Designing a minibinder against the copper chaperone PCu(A)C

Methionine is the signature residue of this site on PCu(A)C, a copper chaperone from Pseudomonadota. Its flexible, greasy side chain recurs along the target's strands, among charged and polar neighbours.

The target sequence: MTSIRFLTAIAAGLLLSANAVAQPPQVAIESPWVRASVPQQQATGAFMRLTARADLRLVAARSEVAAATEVHEMAMQGQMMRMRQIPSVALPRGRTVALAPGGYHVMLIGLKRPLSAGESVPLTLVFEDAAGRRDERTVQAEVRALGAGAP

The starting binder, of 68 residues: DEFEMEPLDPNLTADELEIIYFLGWPQKRKIEAAKAAGASEKDIEKLEEKAEKMYEKLLKELKKAAAQ

Structure prediction before any mutation:
């Protein structure tokens, strides 16, 4: 009686452990890309689409190719452009939020080298929930040619 | 906190104008930091001239790249 019960409990425990598969990330990050740069260009933009599984905010970013990053909002009216740094981009649960030219973006500042079209750049994004808990995600962003639109 | 810049070429597309604003942001931050640090008007004028030269150079390169 005792031996059979212990063996059954061990087997059930092992099966549960074997089913500990990685869960989908809390934020789907789609089509991450960076605008290519020319020599001596000090800043460029990073763009993507974000869909969160919970109410989150994009609060920060970083990349080894830049000295700093900022989260920005841009609006265009005729030939006038307004751009400002913002503390975060809201990611309401289940709604795709675009970081796209003419809107939200991550600015890479103090580029350490020119970024050529076709290469891949690591980009770490920092998300925060309502409780202030942070989660980081690293993606590979495609460098796209100057003047290219969003993919 | 906001950055507005008069374009050098009134025929710029919205995408071209946005790219140029990306280039201007670090220069704006440098000039503002210099003013806050008490830099002379002459030093500020030098920074502004450097920024304008960089803006003009990069606009030409962006136009060439966009033409593919």
């Amino acid at each position: 009686m005792t031996s059979i019960r212990f063996l059954t409990a061990i087997a059930a425990g092992l099966l549960l452990s074997a089913n500990a598969v990685a869960q989908p990330p809390q934020v789907a990050i789609e089509s991450p890309w960076v605008r290519a740069s020319v020599p001596q260009q000090q800043a460029t933009g990073a763009f993507m689409r974000l869909t969160a599984r919970a109410d989150l905010r994009l609060v920060a970013a970083r990349s080894e190719v830049a000295a700093a990053t900022e989260v920005h909002e841009m609006a265009m009216q005729g030939q006038m452009m307004r751009m400002r740094q913002i503390p975060s981009v809201a990611l309401p649960r289940g709604r795709t939020v675009a970081l796209a030219p003419g809107g939200y973006h991550v600015m890479l500042i103090g580029l350490k080298r020119p970024l050529s079209a076709g290469e891949s750049v690591p980009l770490t994004l920092v998300f925060e929930d309502a409780a202030g808990r942070r989660d980081e995600r690293t993606v590979q962003a495609e460098v796209r040619a100057l003047g290219a639109g969003a993919p | 906190d906001e950055f507005e810049m008069e374009p050098l070429d009134p025929n710029l597309t919205a995408d071209e104008l946005e790219i140029i604003y990306f280039l201007g942001w670090p220069q704006k931050r440098k000039i503002e930091a210099a003013k806050a640090a008490g830099a002379s008007e002459k030093d500020i004028e030098k920074l502004e001239e450097k920024a304008e030269k960089m803006y003009e150079k990069l606009l030409k390169e962006l136009k060439k790249a966009a033409a593919q």

The binder begins with a short strand, in which Phe3 pairs backbone to backbone with target Met83. Its first helix lays Glu18, Tyr21, Phe22 and Trp25 across the methionine-rich surface, and its second helix reaches target Val38 and Leu146. All structures and binding changes here come from computer prediction, not laboratory measurement. Each trial alters the best design so far, called the reference, and is compared with it.

1. Should we expect Y21M/L23F/W25Y to boost binding? Yes, a boost is predicted. On the first helix, Tyr25 keeps the tryptophan's hydrogen bond to target Glu70 and still lies against His72, Met83 and Met107. Binder Met21 gives up the tyrosine's hydrogen bond to the target's Met81 backbone, which now pairs with binder Met5, while Phe23 loses the leucine's contact with target Gln41. Longer strand pairing may be the benefit, though no change is isolated. All three are carried forward.

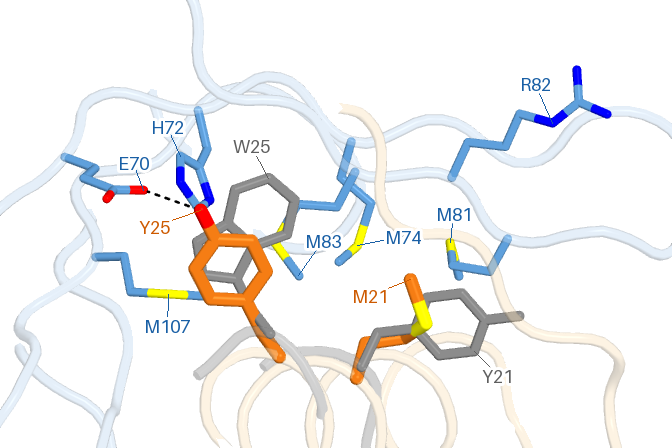
W25Y and Y21M near target Glu70, His72, Met81 and Met83, with old side chains gray, new ones orange and target residues blue. Dashes in these pictures mark polar contacts in a single prediction; the text goes by what most predictions agree on, which may be fewer bonds.

2. Does E4W/E18Y/I19V bind less or more avidly than the reference? Less avidly, by prediction. Trp4 on the strand and Tyr18 on the helix forfeit the glutamates' salt bridges to target Arg82 and Arg35, and Val19 leaves target Arg35 and Leu146 for Gln41. The tyrosine's new hydrogen bond to target His105 apparently cannot make up for these losses.

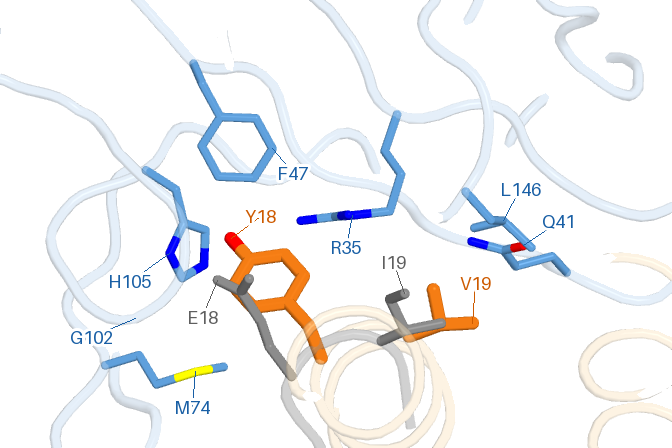
E18Y and I19V with target Arg35, Gln41, Phe47 and His105.

3. Could E18N/Q27F weaken the interaction? That is unlikely; predicted binding stays similar, and the reference stands. Binder Asn18 replaces the salt bridge to target Arg35 with a hydrogen bond, and bonds to the backbone of Pro101 instead of Gly102. These polar substitutes may suffice here. Binder position 27, which only grazes target Gln42 as glutamine, finds no lasting partner as phenylalanine.

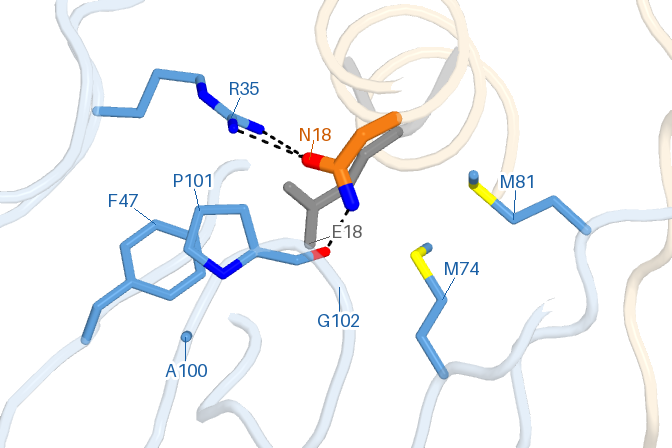
E18N beside target Arg35, Pro101 and Gly102.

4. Should E2K/F3R/L62A be avoided? Yes, predicted binding drops. Binder Lys2 loses the salt bridge to target Arg82, and Arg3 loses the backbone pairing with Met83. The strand shifts, so that binder Glu6 replaces Met5 opposite target Met81. Positive charges near the target's Arg82 and Arg84 plausibly cause this slip. Binder position 62 is marginal to the interface with either residue.

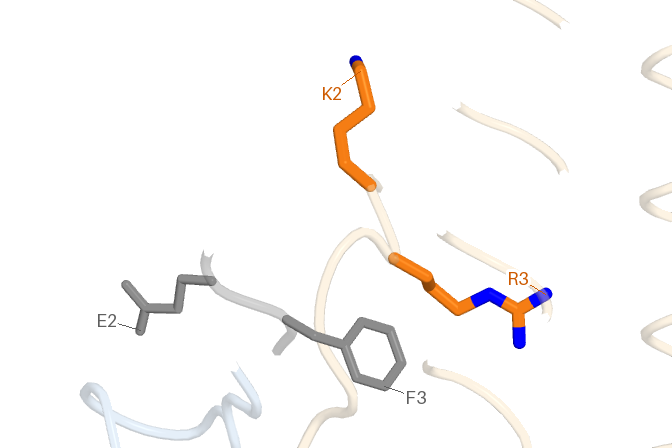
E2K and F3R, with the old binder laid onto the new pose.

5. Suppose we are deciding whether to order E4D/L62A: does it bind better or worse than the reference? Worse; computed binding falls. Binder Asp4 keeps the salt bridge to target Arg82, and Ala62, like the leucine, only brushes target Leu146. Binder Glu18 loses its hydrogen bond to target Gly102, but the contacts at the changed positions do not explain the decline.

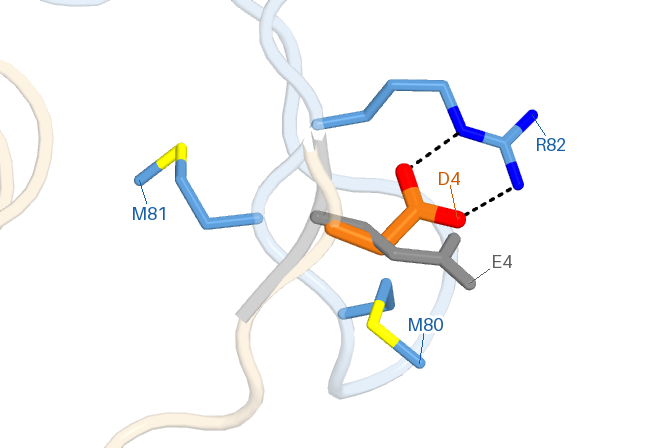
E4D with target Met80, Met81 and Arg82.

6. Would E2W/M21A outcompete the reference for the target? Yes, it is predicted to. Just before the binder's strand, Trp2 trades a salt bridge for broad contact with target Glu73, Arg82, Met83 and Arg84. An indole ring suits arginine side chains, which can stack against its face. On the helix, the smaller Ala21 touches only target Met81. The ring is a tempting explanation, but the changes arrive together, and both enter the reference.

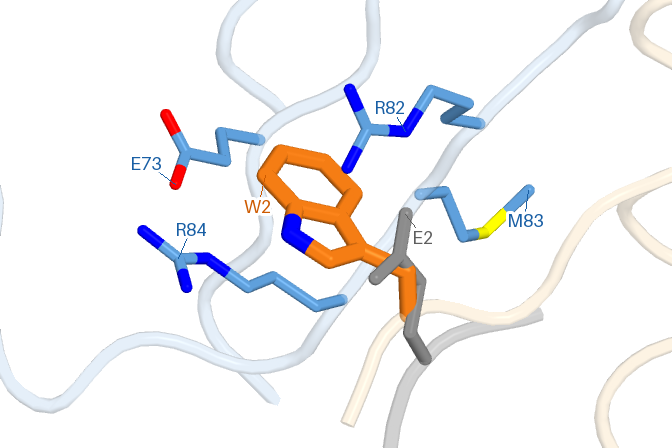
E2W against target Glu73, Arg82, Met83 and Arg84.

7. Should we expect E18R/R29P to strengthen binding? No, a steep decline is predicted. Binder Arg18 puts a positive charge where glutamate pairs with target Arg35, and Pro29 removes the salt bridge to target Glu70. Proline may also strain the helix. Either change could be costly, and their shares cannot be separated.

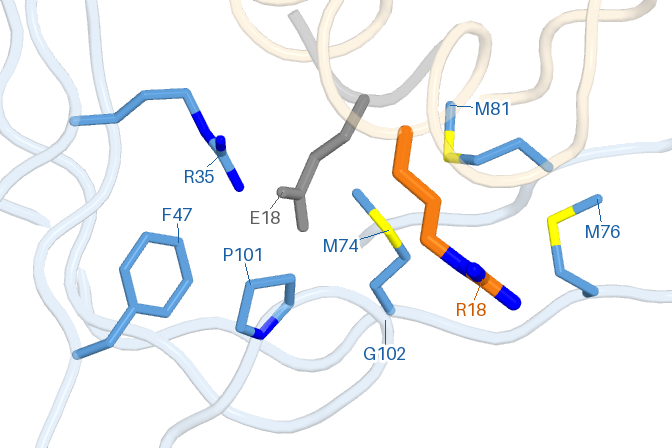
E18R near target Arg35, Met74 and Gly102.

8. Does M5F hold the target less or more avidly than the reference? Less avidly, in the prediction. Binder Phe5 preserves the backbone pairing with target Met81 and adds side-chain contact with Met81 and Met83. However, binder Phe3 stops resting against Met83, and binder Lys57 leaves target Gln40. The new ring may displace its strand neighbour, so an added contact need not be a net gain.

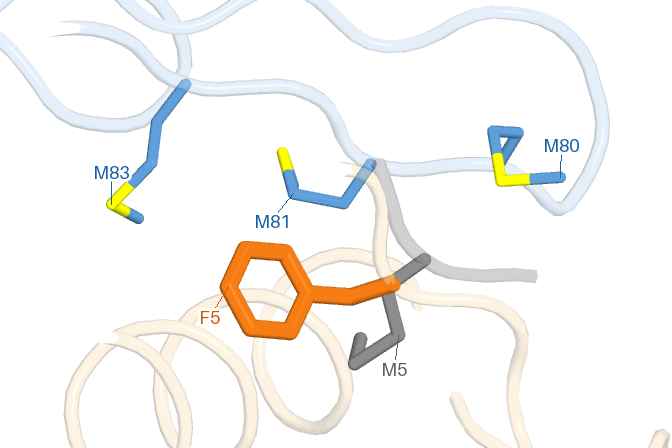
M5F with target Met80, Met81 and Met83.

9. Could L17K/E18Q/I19T weaken the interaction? Yes, the modelled interaction is weaker. Along the first helix, Lys17 leans on target Met81 and Thr19 gains a hydrogen bond to Arg35. Binder Gln18, however, loses both the Arg35 salt bridge and the bond to target Gly102. Unlike the asparagine in trial 3, it makes no polar replacement, which may contribute to the loss.

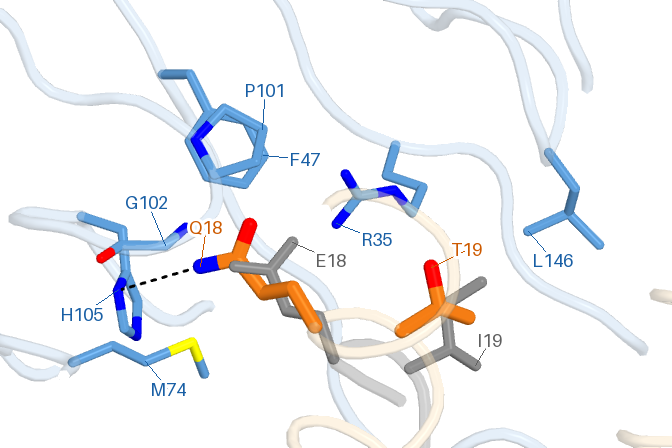
E18Q and I19T near target Arg35, Met74, Pro101 and Gly102.

10. Is W2E/M5F/E6F one to avoid? Yes, binding is expected to drop. Binder Glu2 still touches target Arg82 and Arg84 but lacks the tryptophan's reach to Glu73 and Met83. Binder Phe6 meets target Met80 just as the glutamate does, and with Phe5 present, Phe3 again loses its packing against target Met83. Since M5F fares worse alone, this trial cannot establish the tryptophan's worth.

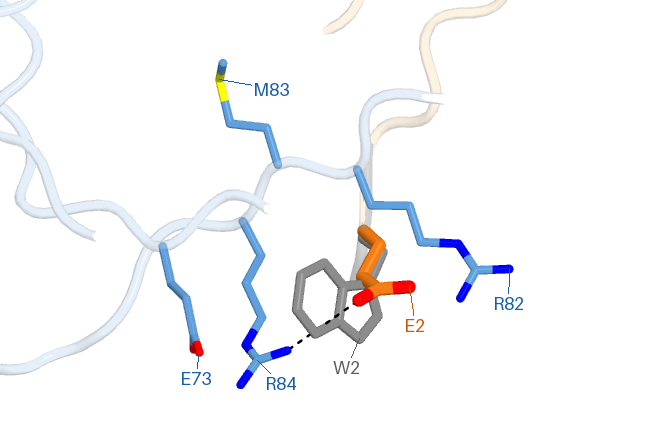
W2E beside target Glu73, Arg82, Met83 and Arg84.

11. If we are considering an order for P26V, does it bind better or worse than the reference? Far better; predicted binding improves greatly. Binder Pro26 only skims target Ala43, whereas Val26 sits lightly among Gln42, Ala43, Met107 and Ile109. Elsewhere, binder Asp15 gains contact with target Arg35 and a hydrogen bond to the Gly147 backbone. The valine's own contacts seem too faint for so large an effect, so removing a proline may let the helix settle better. Val26 joins the reference.

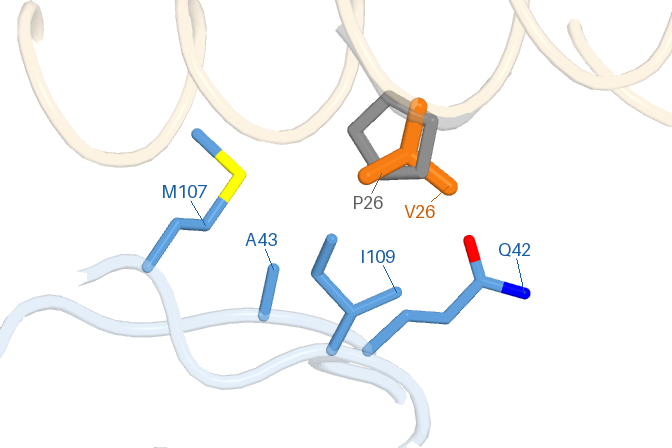
P26V among target Gln42, Ala43, Met107 and Ile109.

12. Would D1R/E18N/K30L outcompete the reference? No, it is predicted to lose badly. At the binder's tip, Arg1 replaces a salt bridge to target Arg84 with a like charge. Binder Asn18 hydrogen-bonds to target Arg35 but makes no backbone bond this time, and Leu30, like the lysine, hardly reaches target Gln42. As E18N is tolerated in trial 3, the charge reversal is a reasonable suspect, although the reference has since changed.

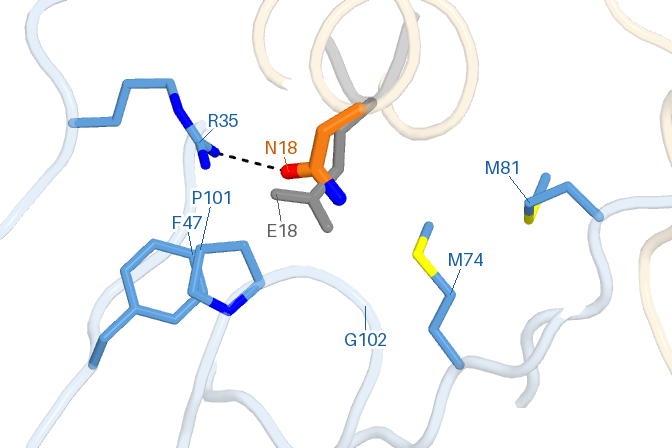
E18N with target Arg35, Met74, Pro101 and Gly102.

13. Should we expect R29K to boost binding? No, the prediction is essentially unchanged, and the reference keeps its arginine. Binder Lys29 forms the same salt bridge with target Glu70, suggesting that either positive side chain serves at this point on the helix.

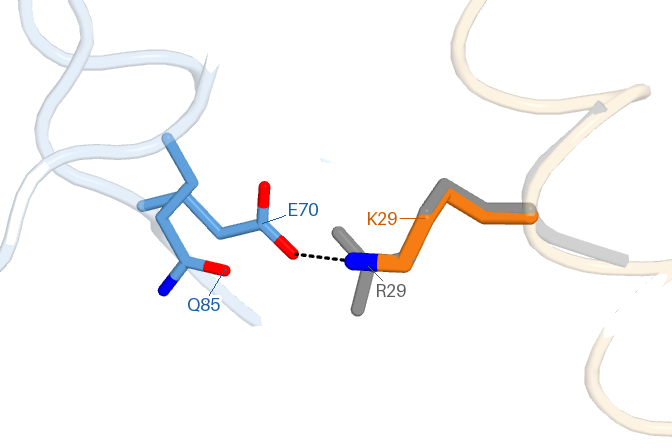
R29K with target Glu70 and Gln85.

14. Does I19N/F22D/L62V bind less or more avidly than the reference? Less avidly, as computed. Binder Phe22 nestles among target Ala43, Thr44, Gly45, Met74, Met83, His105 and Met107. Of these, Asp22 keeps only Met107, while gaining a salt bridge to Arg35. Binder Asn19 hydrogen-bonds to target Gln41 but leaves Leu146, and Val62 falls short of target Val38. The new polar bonds seem a poor exchange for nonpolar packing.

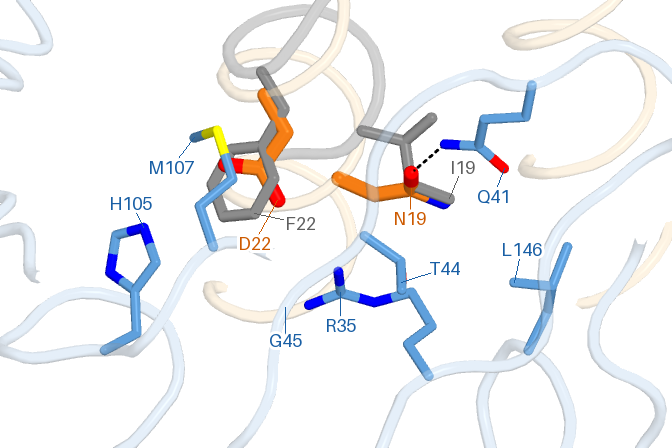
F22D and I19N near target Arg35, Gln41, His105 and Met107.

15. Could P7L weaken the interaction? Probably not; it is predicted to stay similar. In the loop after the binder's strand, Leu7 keeps contact with target Met81, reaches Met76 and forms a backbone hydrogen bond with Gln79. Binder Leu17 meanwhile loses contact with Met81. The gains and the loss may cancel, and the change is not kept.

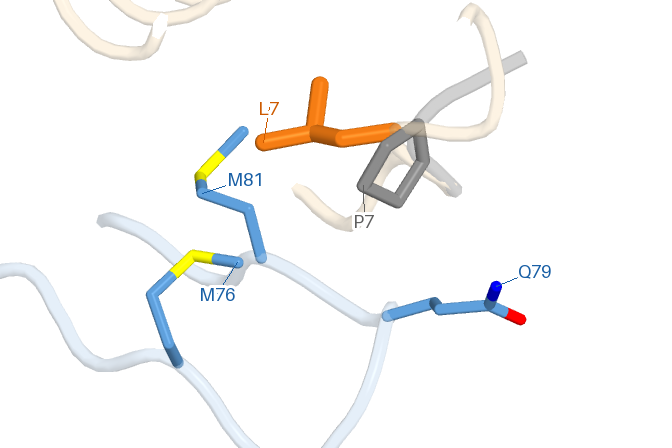
P7L beside target Met76, Gln79 and Met81.

16. Should D1H/F22I be avoided? Yes, predicted binding falls sharply. Binder Ile22 retains target Ala43, Met83 and Met107 but misses Thr44, Gly45, Met74 and His105, suggesting that a greasy side chain needs the ring's size and shape to fill this space. Binder His1 also loses the salt bridge to target Arg84, so the cost may be shared.

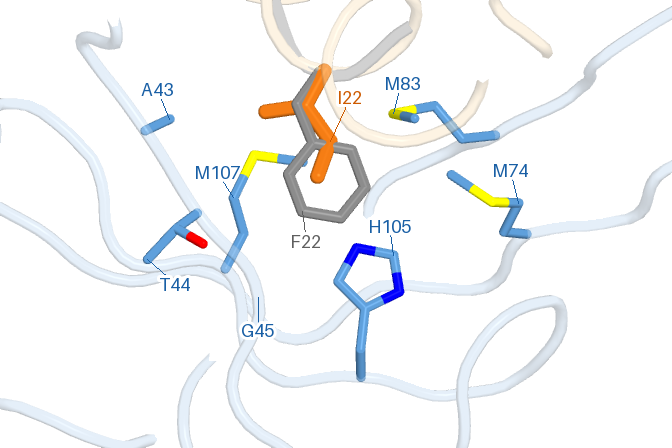
F22I among target Ala43, Met74, Met83, His105 and Met107.

17. Before deciding whether to order P7H/L58S, should we expect better or worse binding than the reference? Much worse, by prediction. Binder His7 exchanges contact with target Met81 for a backbone bond to Gln79, whereas the tolerated Leu7 has both. On the second helix, Ser58 loses the leucine's contact with target Gln41, and Leu62 parts from target Val38. The binder may be loosening in both regions at once.

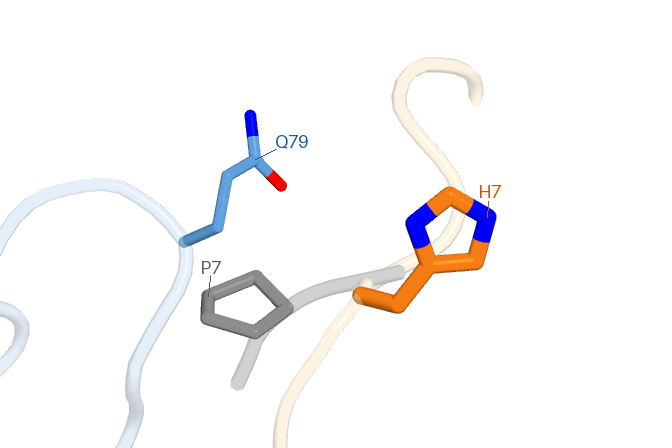
P7H near target Gln79, with the old binder laid onto the new pose.

18. Would E4M outcompete the reference? Plausibly not; their predicted binding is evenly matched. In this reference, binder Glu4 only brushes target Met80, Met81 and Arg82, so it has no salt bridge to lose. Met4 rests against Met80 and Arg82, while binder Asp15 loses some contact with target Arg35. The change is not carried forward.

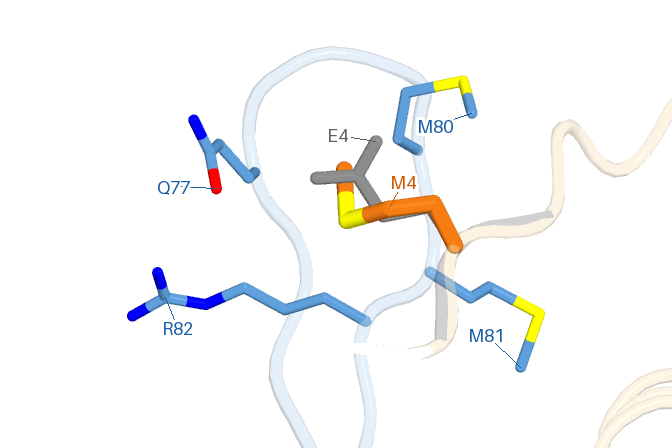
E4M with target Gln77, Met80, Met81 and Arg82.

The best design overall comes from trial 11. It differs from the start by E2W/Y21A/L23F/W25Y/P26V and is predicted to bind far better, with a confidently modelled interface.

Its sequence: DWFEMEPLDPNLTADELEIIAFFGYVQKRKIEAAKAAGASEKDIEKLEEKAEKMYEKLLKELKKAAAQ

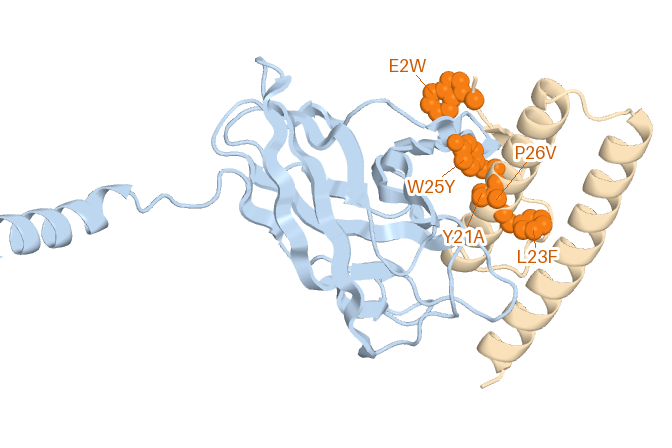
The final complex, with the target pale blue, the binder pale orange and the side chains that differ from the start as orange spheres.

The predictions favor a binder whose strand pairs with the target's Met81 and Met83 through the backbones of positions 5 and 3. Beside the target's Arg82 and Arg84, they favor an acidic Asp1 and a broad aromatic Trp2. Binder position 4 accepts glutamate or methionine, and position 7 proline or leucine.

On the binder's first helix, the favored pattern is an aromatic Phe22 among the target's methionines, with Tyr25 and a positive residue at 29 facing target Glu70. Glutamate at 18 is the most dependable partner for target Arg35, though asparagine is tolerated in one setting. Valine in place of proline at 26 is the clearest single gain. On the second helix, Leu58 and Leu62 supply contact with the target loop bearing Val38 and Gln41.

The predictions disfavor phenylalanine at binder position 5. With less certainty, because these changes come in combinations, they also argue against positive charges at positions 1 to 3 or 18, proline at 29, and smaller side chains at 22, 58 and 62.